Substitutions in a minibinder against bacterial acyl carrier protein

Target, bacterial acyl carrier protein: MTDADIRKAFLGELTQIAPDIDADSVGPDDHLQDDLEIDSMDFLNLVTALHQRLGVDIPESDYPKIATLALAVEYLKARIG

Starting binder: MTAEERMKARYIQDLQEIAEQMPGRDREKYLRKVEEVAAKEDWKLLPNLLREMLSRFPEAYRRAKEARAARAQ

Predicted complex (target, then binder):
């Protein structure tokens, strides 16, 4: 998967969980919980959705490594391929 | 603050808000449990406690979400 494919998949799952978020307005460094204001329950649902869609198991110790769109793409890219 | 510290603080706040909506003695029990887990260095204990609370007290989660929305108005 390309970086653009991973970014699209991430934003797709994020906006399904938090439909008020406009995918086109998400900056690469926007913090999911602080800037996009998703709560911890939505964050857990996002992790589950990414596991189901991309096959990447994200251990709890790694959650901070997907705290922004840019970080998440880097993390997932390293683990998909 | 590090990204880890920001996420930990958010988990603790969310857990406390859910526990406040629990009935009877469960409120005090889970407020203490959140404090005990928050004092530990094992990161995954916070998401695991959240999963337990959501499973056992879905009404408390819903009430906490409503209370947060009301405060934002």
């Amino acid at each position: 998967m390309t970086d653009a494919d991973i970014r699209k998949a991430f934003l797709g799952e994020l906006t399904q969980i938090a439909p008020d978020i406009d995918a086109d307005s998400v900056g690469p460094d926007d913090h999911l919980q602080d800037d996009l204001e998703i709560d911890s329950m939505d964050f857990l649902n996002l992790v589950t959705a990414l596991h189901q869609r991309l096959g990447v198991d994200i251990p709890e110790s790694d959650y901070p490594k997907i705290a922004t769109l840019a970080l998440a793409v880097e993390y997932l890219k390293a683990r998909i391929g | 603050m590090t990204a880890e510290e920001r996420m930990k603080a958010r988990y603790i706040q969310d857990l406390q808000e859910i526990a406040e909506q629990m009935p009877g003695r469960d409120r005090e029990k889970y407020l203490r449990k959140v404090e005990e887990v928050a004092a530990k260095e094992d990161w995954k204990l916070l998401p695991n406690l959240l999963r337990e609370m959501l499973s056992r007290f879905p009404e408390a989660y819903r009430r906490a979400k409503e209370a947060r929305a009301a405060r934002a108005q």

Every structure and every effect on binding below was computed rather than measured.

1. The first variant combined Y11→R and L50→F. In the starting design, which served as the reference, binder Y11 lay against target S40, and binder L50 against target S40, M41 and L44. With both included, the binder was predicted to underperform the reference. No reliable pose emerged, so contacts could not explain the loss.

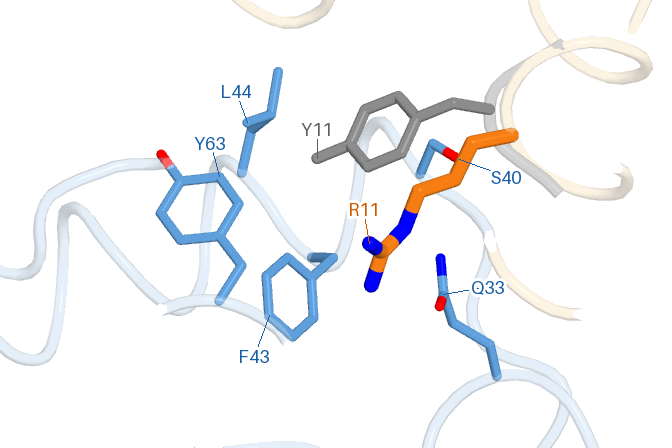
Y11→R overlaid on the earlier pose near target S40, F43 and L44, with the old side chain gray, the new one orange and target residues blue. Dashes in these pictures mark polar contacts in a single prediction; the text counts only contacts that most of the models share.

2. Next came A3→L and P47→V. Binder A3 grazed target P64, while binder P47 rested on target E60 and Y63. No effect on affinity was expected, and the reference stayed. L3 reached target H31 and A67, V47 met target L44 and E60, and binder R6 lost its packing against target H31 and D34. Gains and losses may have cancelled.

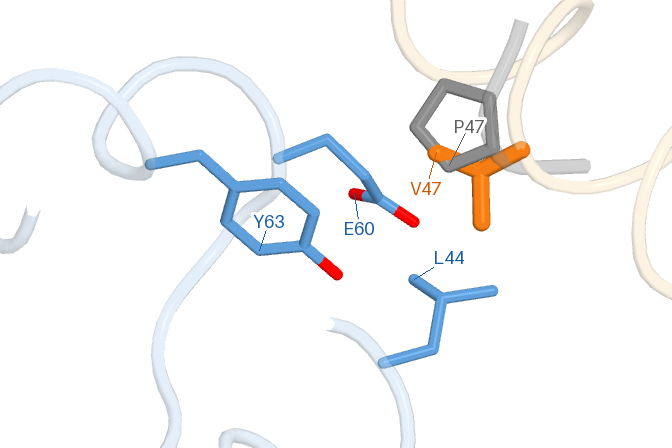
P47→V beside target L44, E60 and Y63.

3. Y11→L was paired with R51→M. Binder Y11 touched target S40, and binder R51 leaned on target L44, with a salt bridge to E60 and a hydrogen bond to Y63. Introducing the pair gave looser predicted binding. The binder's placement was uncertain, although methionine could not have reproduced arginine's salt bridge.

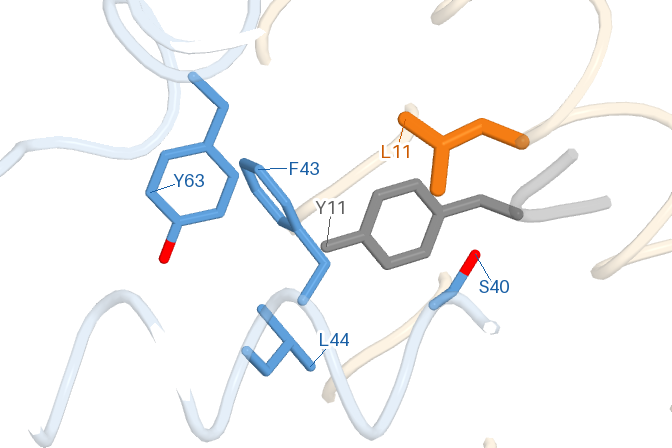
Y11→L beside target S40, F43, L44 and Y63.

4. Y11→H and D14→I changed two binder residues that touched target S40, with D14 also hydrogen bonding to its side chain and backbone. This variant was predicted to fall far short of the reference. It had no dependable pose, but isoleucine's side chain cannot form hydrogen bonds, which may have contributed.

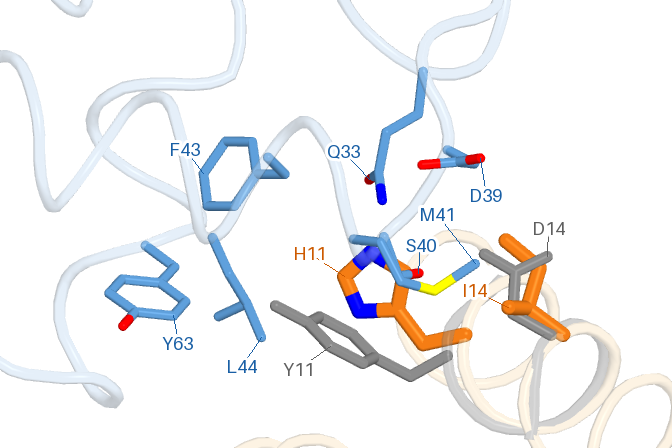
Y11→H and D14→I overlaid on the earlier pose near target D39, S40, M41 and F43.

5. A3→I came with R6→Y. Binder A3 only brushed target P64, and binder R6 lay against target H31 and D34, forming a salt bridge with the latter. The pair left predicted affinity about as it was and was not kept. I3 settled against target P64, while Y6 touched target D34 without the salt bridge. That bridge was perhaps dispensable, or the added packing offset its loss.

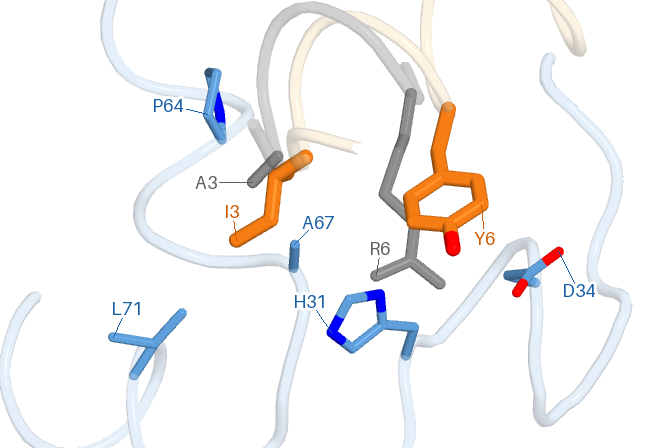
R6→Y and A3→I near target H31, D34 and P64.

6. I18→Y altered a residue in the binder's first helix that scarcely reached target M41. With it in place, the binder was expected to track the reference closely, and the reference stood. Y18 made equally little contact, suggesting a peripheral position. Binder W43 gained packing against target E60, S61 and Y63 without evident benefit.

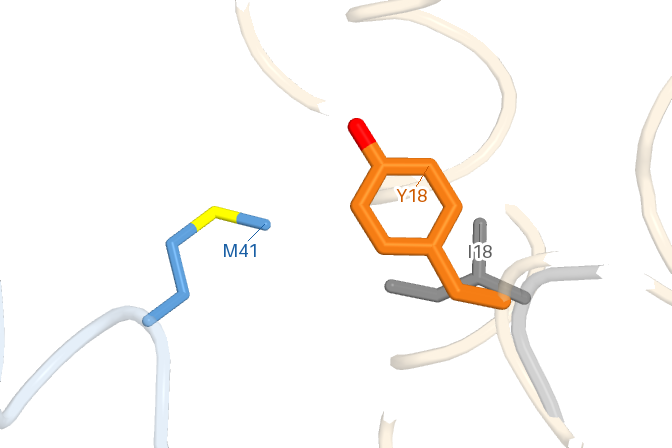
I18→Y near target M41.

7. D14→L and K44→E replaced the binder's hydrogen bonding partner for target S40 and a lysine resting on target E60. The computed effect on affinity was detrimental. The binder could not be placed with confidence. Losing the hydrogen bonds or putting a negative charge beside target E60 could each have hurt.

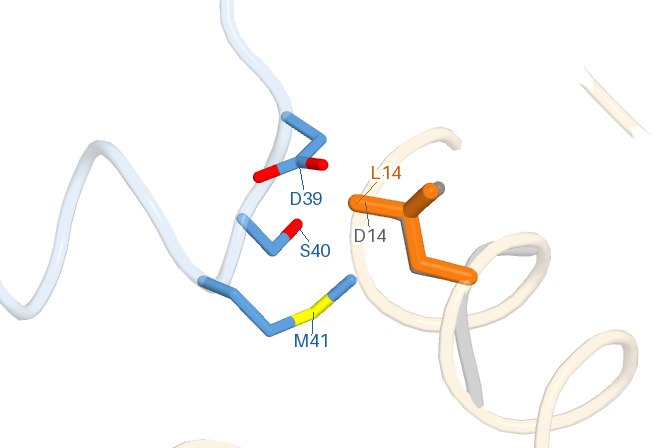
D14→L overlaid on the earlier pose near target D39, S40 and M41.

8. A3→I and Y11→F were made together, where binder A3 had skimmed target P64 and binder Y11 had touched target S40. Introducing them gave much tighter predicted binding, and this variant became the reference. I3 contacted target P64, F11 reached target F43 and L44 as well as S40, and binder W43 gained target Y63. Removing the hydroxyl probably let the ring settle into a hydrophobic patch. A3→I had brought no net gain in variant 5, which pointed toward F11, though neither substitution was tested alone.

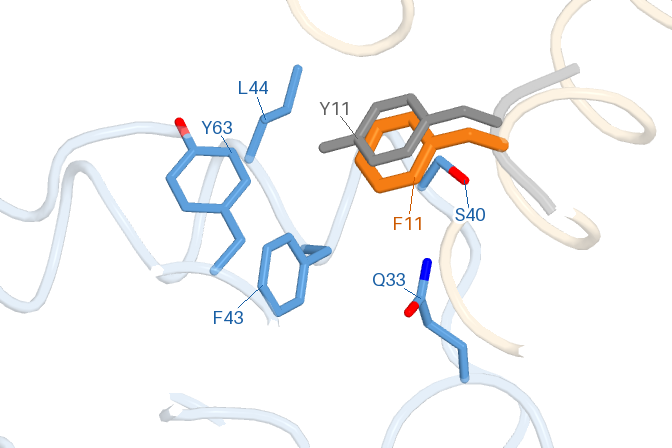
Y11→F beside target S40, F43 and L44.

9. E4→G and R51→W replaced a binder glutamate lying on target P64 and the arginine that engaged target L44, E60 and Y63. The resulting binder underperformed the reference in the prediction. G4 hardly reached target P64, and W51 lay on target M41 and L44 without arginine's polar bonds. Binder P47 gained target L44, but binder W43 lost target P64. The missing bonds, or glycine's tendency to loosen a helix, may have been responsible.

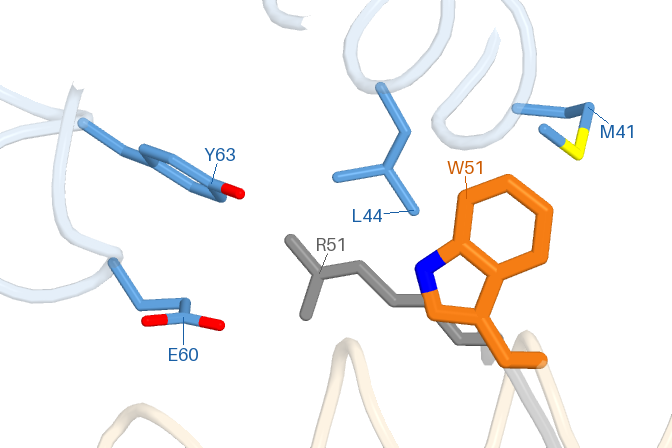
R51→W among target M41, L44, E60 and Y63.

10. L50→P changed a residue in the binder's third helix that sat against target S40 and L44. It weakened predicted affinity. P50 touched target M41 and L44, and binder I3 gained target H31, but binder W43 and K44 lost target P64 and E60, respectively. Proline, which lacks a backbone amide hydrogen, probably disturbed the helix.

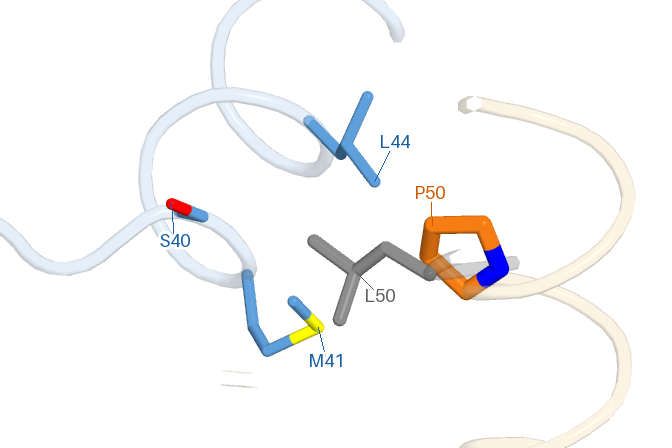
L50→P beside target S40, M41 and L44.

11. F11→S was combined with L50→K. Both original binder residues touched target S40 and L44, and F11 also met target F43. With these included, the binder was predicted to trail the reference by a wide margin. S11 barely reached target S40, K50 lay on target M41 and L44, and binder R6 and M7 lost some packing. A small polar group and a charge were likely poor cover for this hydrophobic surface.

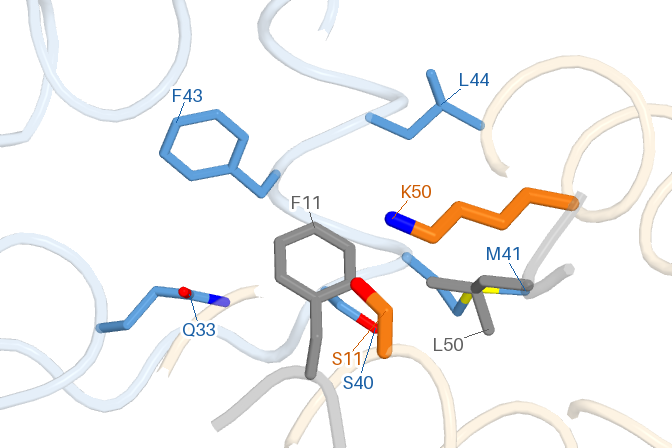
L50→K and F11→S near target S40, M41, F43 and L44.

12. F11→H alone replaced the binder ring that contacted target S40, F43 and L44. The modelled effect on affinity was strongly detrimental. H11 hydrogen bonded to target S40 but lost F43 and L44. Neither that bond nor a new salt bridge from binder K65 to target D42 compensated, suggesting that nonpolar packing mattered most here.

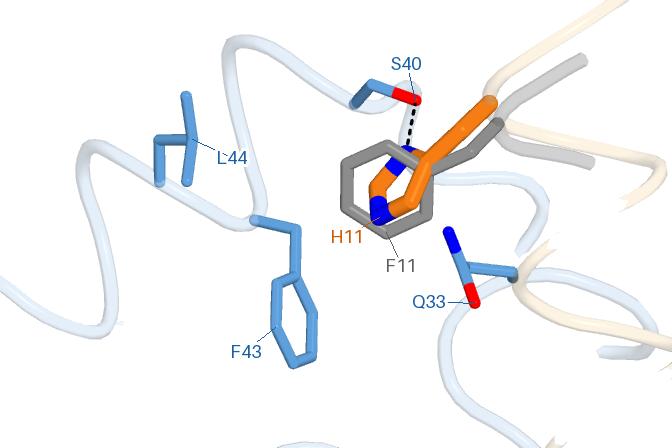
F11→H beside target Q33, S40, F43 and L44.

13. E4→N and R51→L changed binder E4, on target P64, and binder R51, on target L44, E60 and Y63. Introducing them loosened predicted binding. N4 still touched target P64 and L51 still touched target L44, but the salt bridge and hydrogen bond were gone. That loss was a plausible cause, consistent with variants 3 and 9, although R51 was never changed alone.

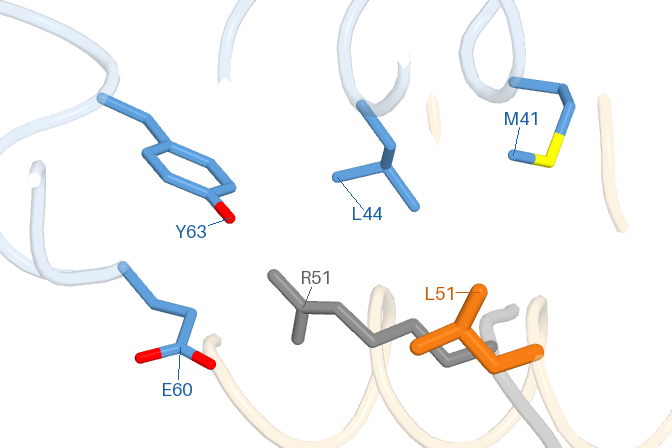
R51→L near target L44, E60 and Y63.

14. P47→V was made by itself, replacing the binder proline against target E60 and Y63. This binder was predicted to outbind the reference by a large margin and took its place. V47 packed against target L44, while binder R6, M7 and W43 lost target H31, A67 and P64, respectively. Valine may have improved hydrophobic packing or regularized the third helix. The benefit apparently depended on context, since variant 2, with binder L3 and Y11, had shown none.

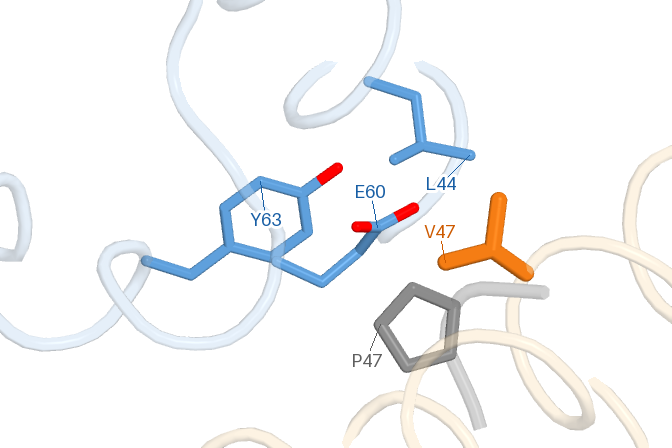
P47→V near target L44, E60 and Y63.

15. M7→R was paired with L54→Y. Binder M7 nestled against target F43, Y63 and P64, and binder L54 against target M41. The pair sharply weakened predicted affinity. R7 left methionine's partners and hydrogen bonded to target Q33, Y54 stayed on target M41, and binder K65 gained a salt bridge to target D42. Vacating the hydrophobic site seemed the likelier cause, but tyrosine's bulk could also have counted.

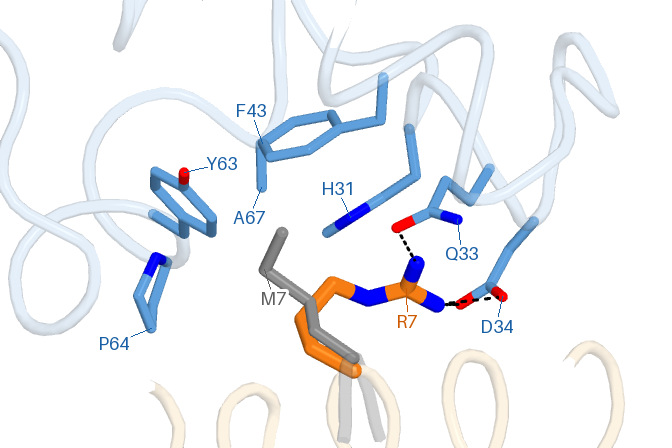
M7→R among target Q33, F43, Y63 and P64.

16. E17→D came with L54→V. Binder E17 had no consistent target contact, and binder L54 touched target M41. With both included, the binder was predicted to outbind the reference, and both were kept. D17 made no lasting contact either, and V54 retained target M41. Binder L50 and R51 gained packing on target M41 and L44, respectively, and binder R68 hydrogen bonded to the backbone of target E37. The smaller valine may have allowed a closer approach, though the two effects were not separated.

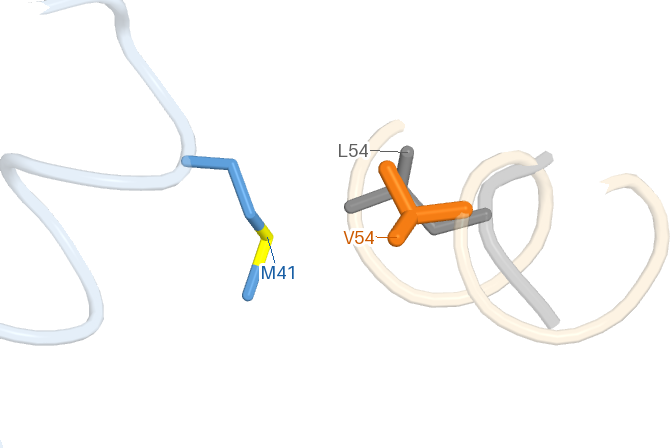
L54→V beside target M41.

The best design overall was variant 16, carrying A3→I, Y11→F, E17→D, P47→V and L54→V. Its interface was modelled with confidence, and it was predicted to bind far better than the start.

Final binder: MTIEERMKARFIQDLQDIAEQMPGRDREKYLRKVEEVAAKEDWKLLVNLLREMVSRFPEAYRRAKEARAARAQ

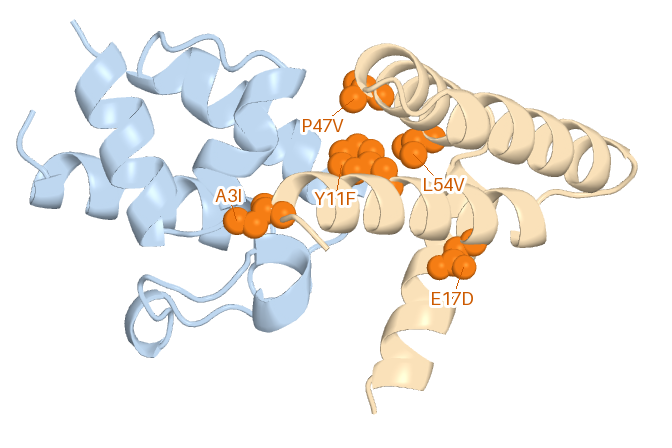
The final complex, with the target pale blue, the binder pale orange and side chains that differ from the start as orange spheres.

The predictions favored hydrophobic cover for target M41, F43 and L44. On the binder, that meant phenylalanine at 11, valine at 47 alongside it, leucine at 50 and possibly a compact side chain at 54, with methionine at 7 spanning target F43, Y63 and P64. Around this core, the favored design kept binder D14 hydrogen bonded to target S40, along with the positive binder residues K44 and R51, of which K44 held the salt bridge to target E60 in the final model. Binder Y61 and R68 added hydrogen bonds to the target loop from E37 to D39. The predictions disfavored polar side chains at binder position 11 and proline at 50. On the weaker evidence of paired substitutions, they also argued against charge at 7 or 50, an acid at 44, and replacing D14 or R51 with hydrophobic residues.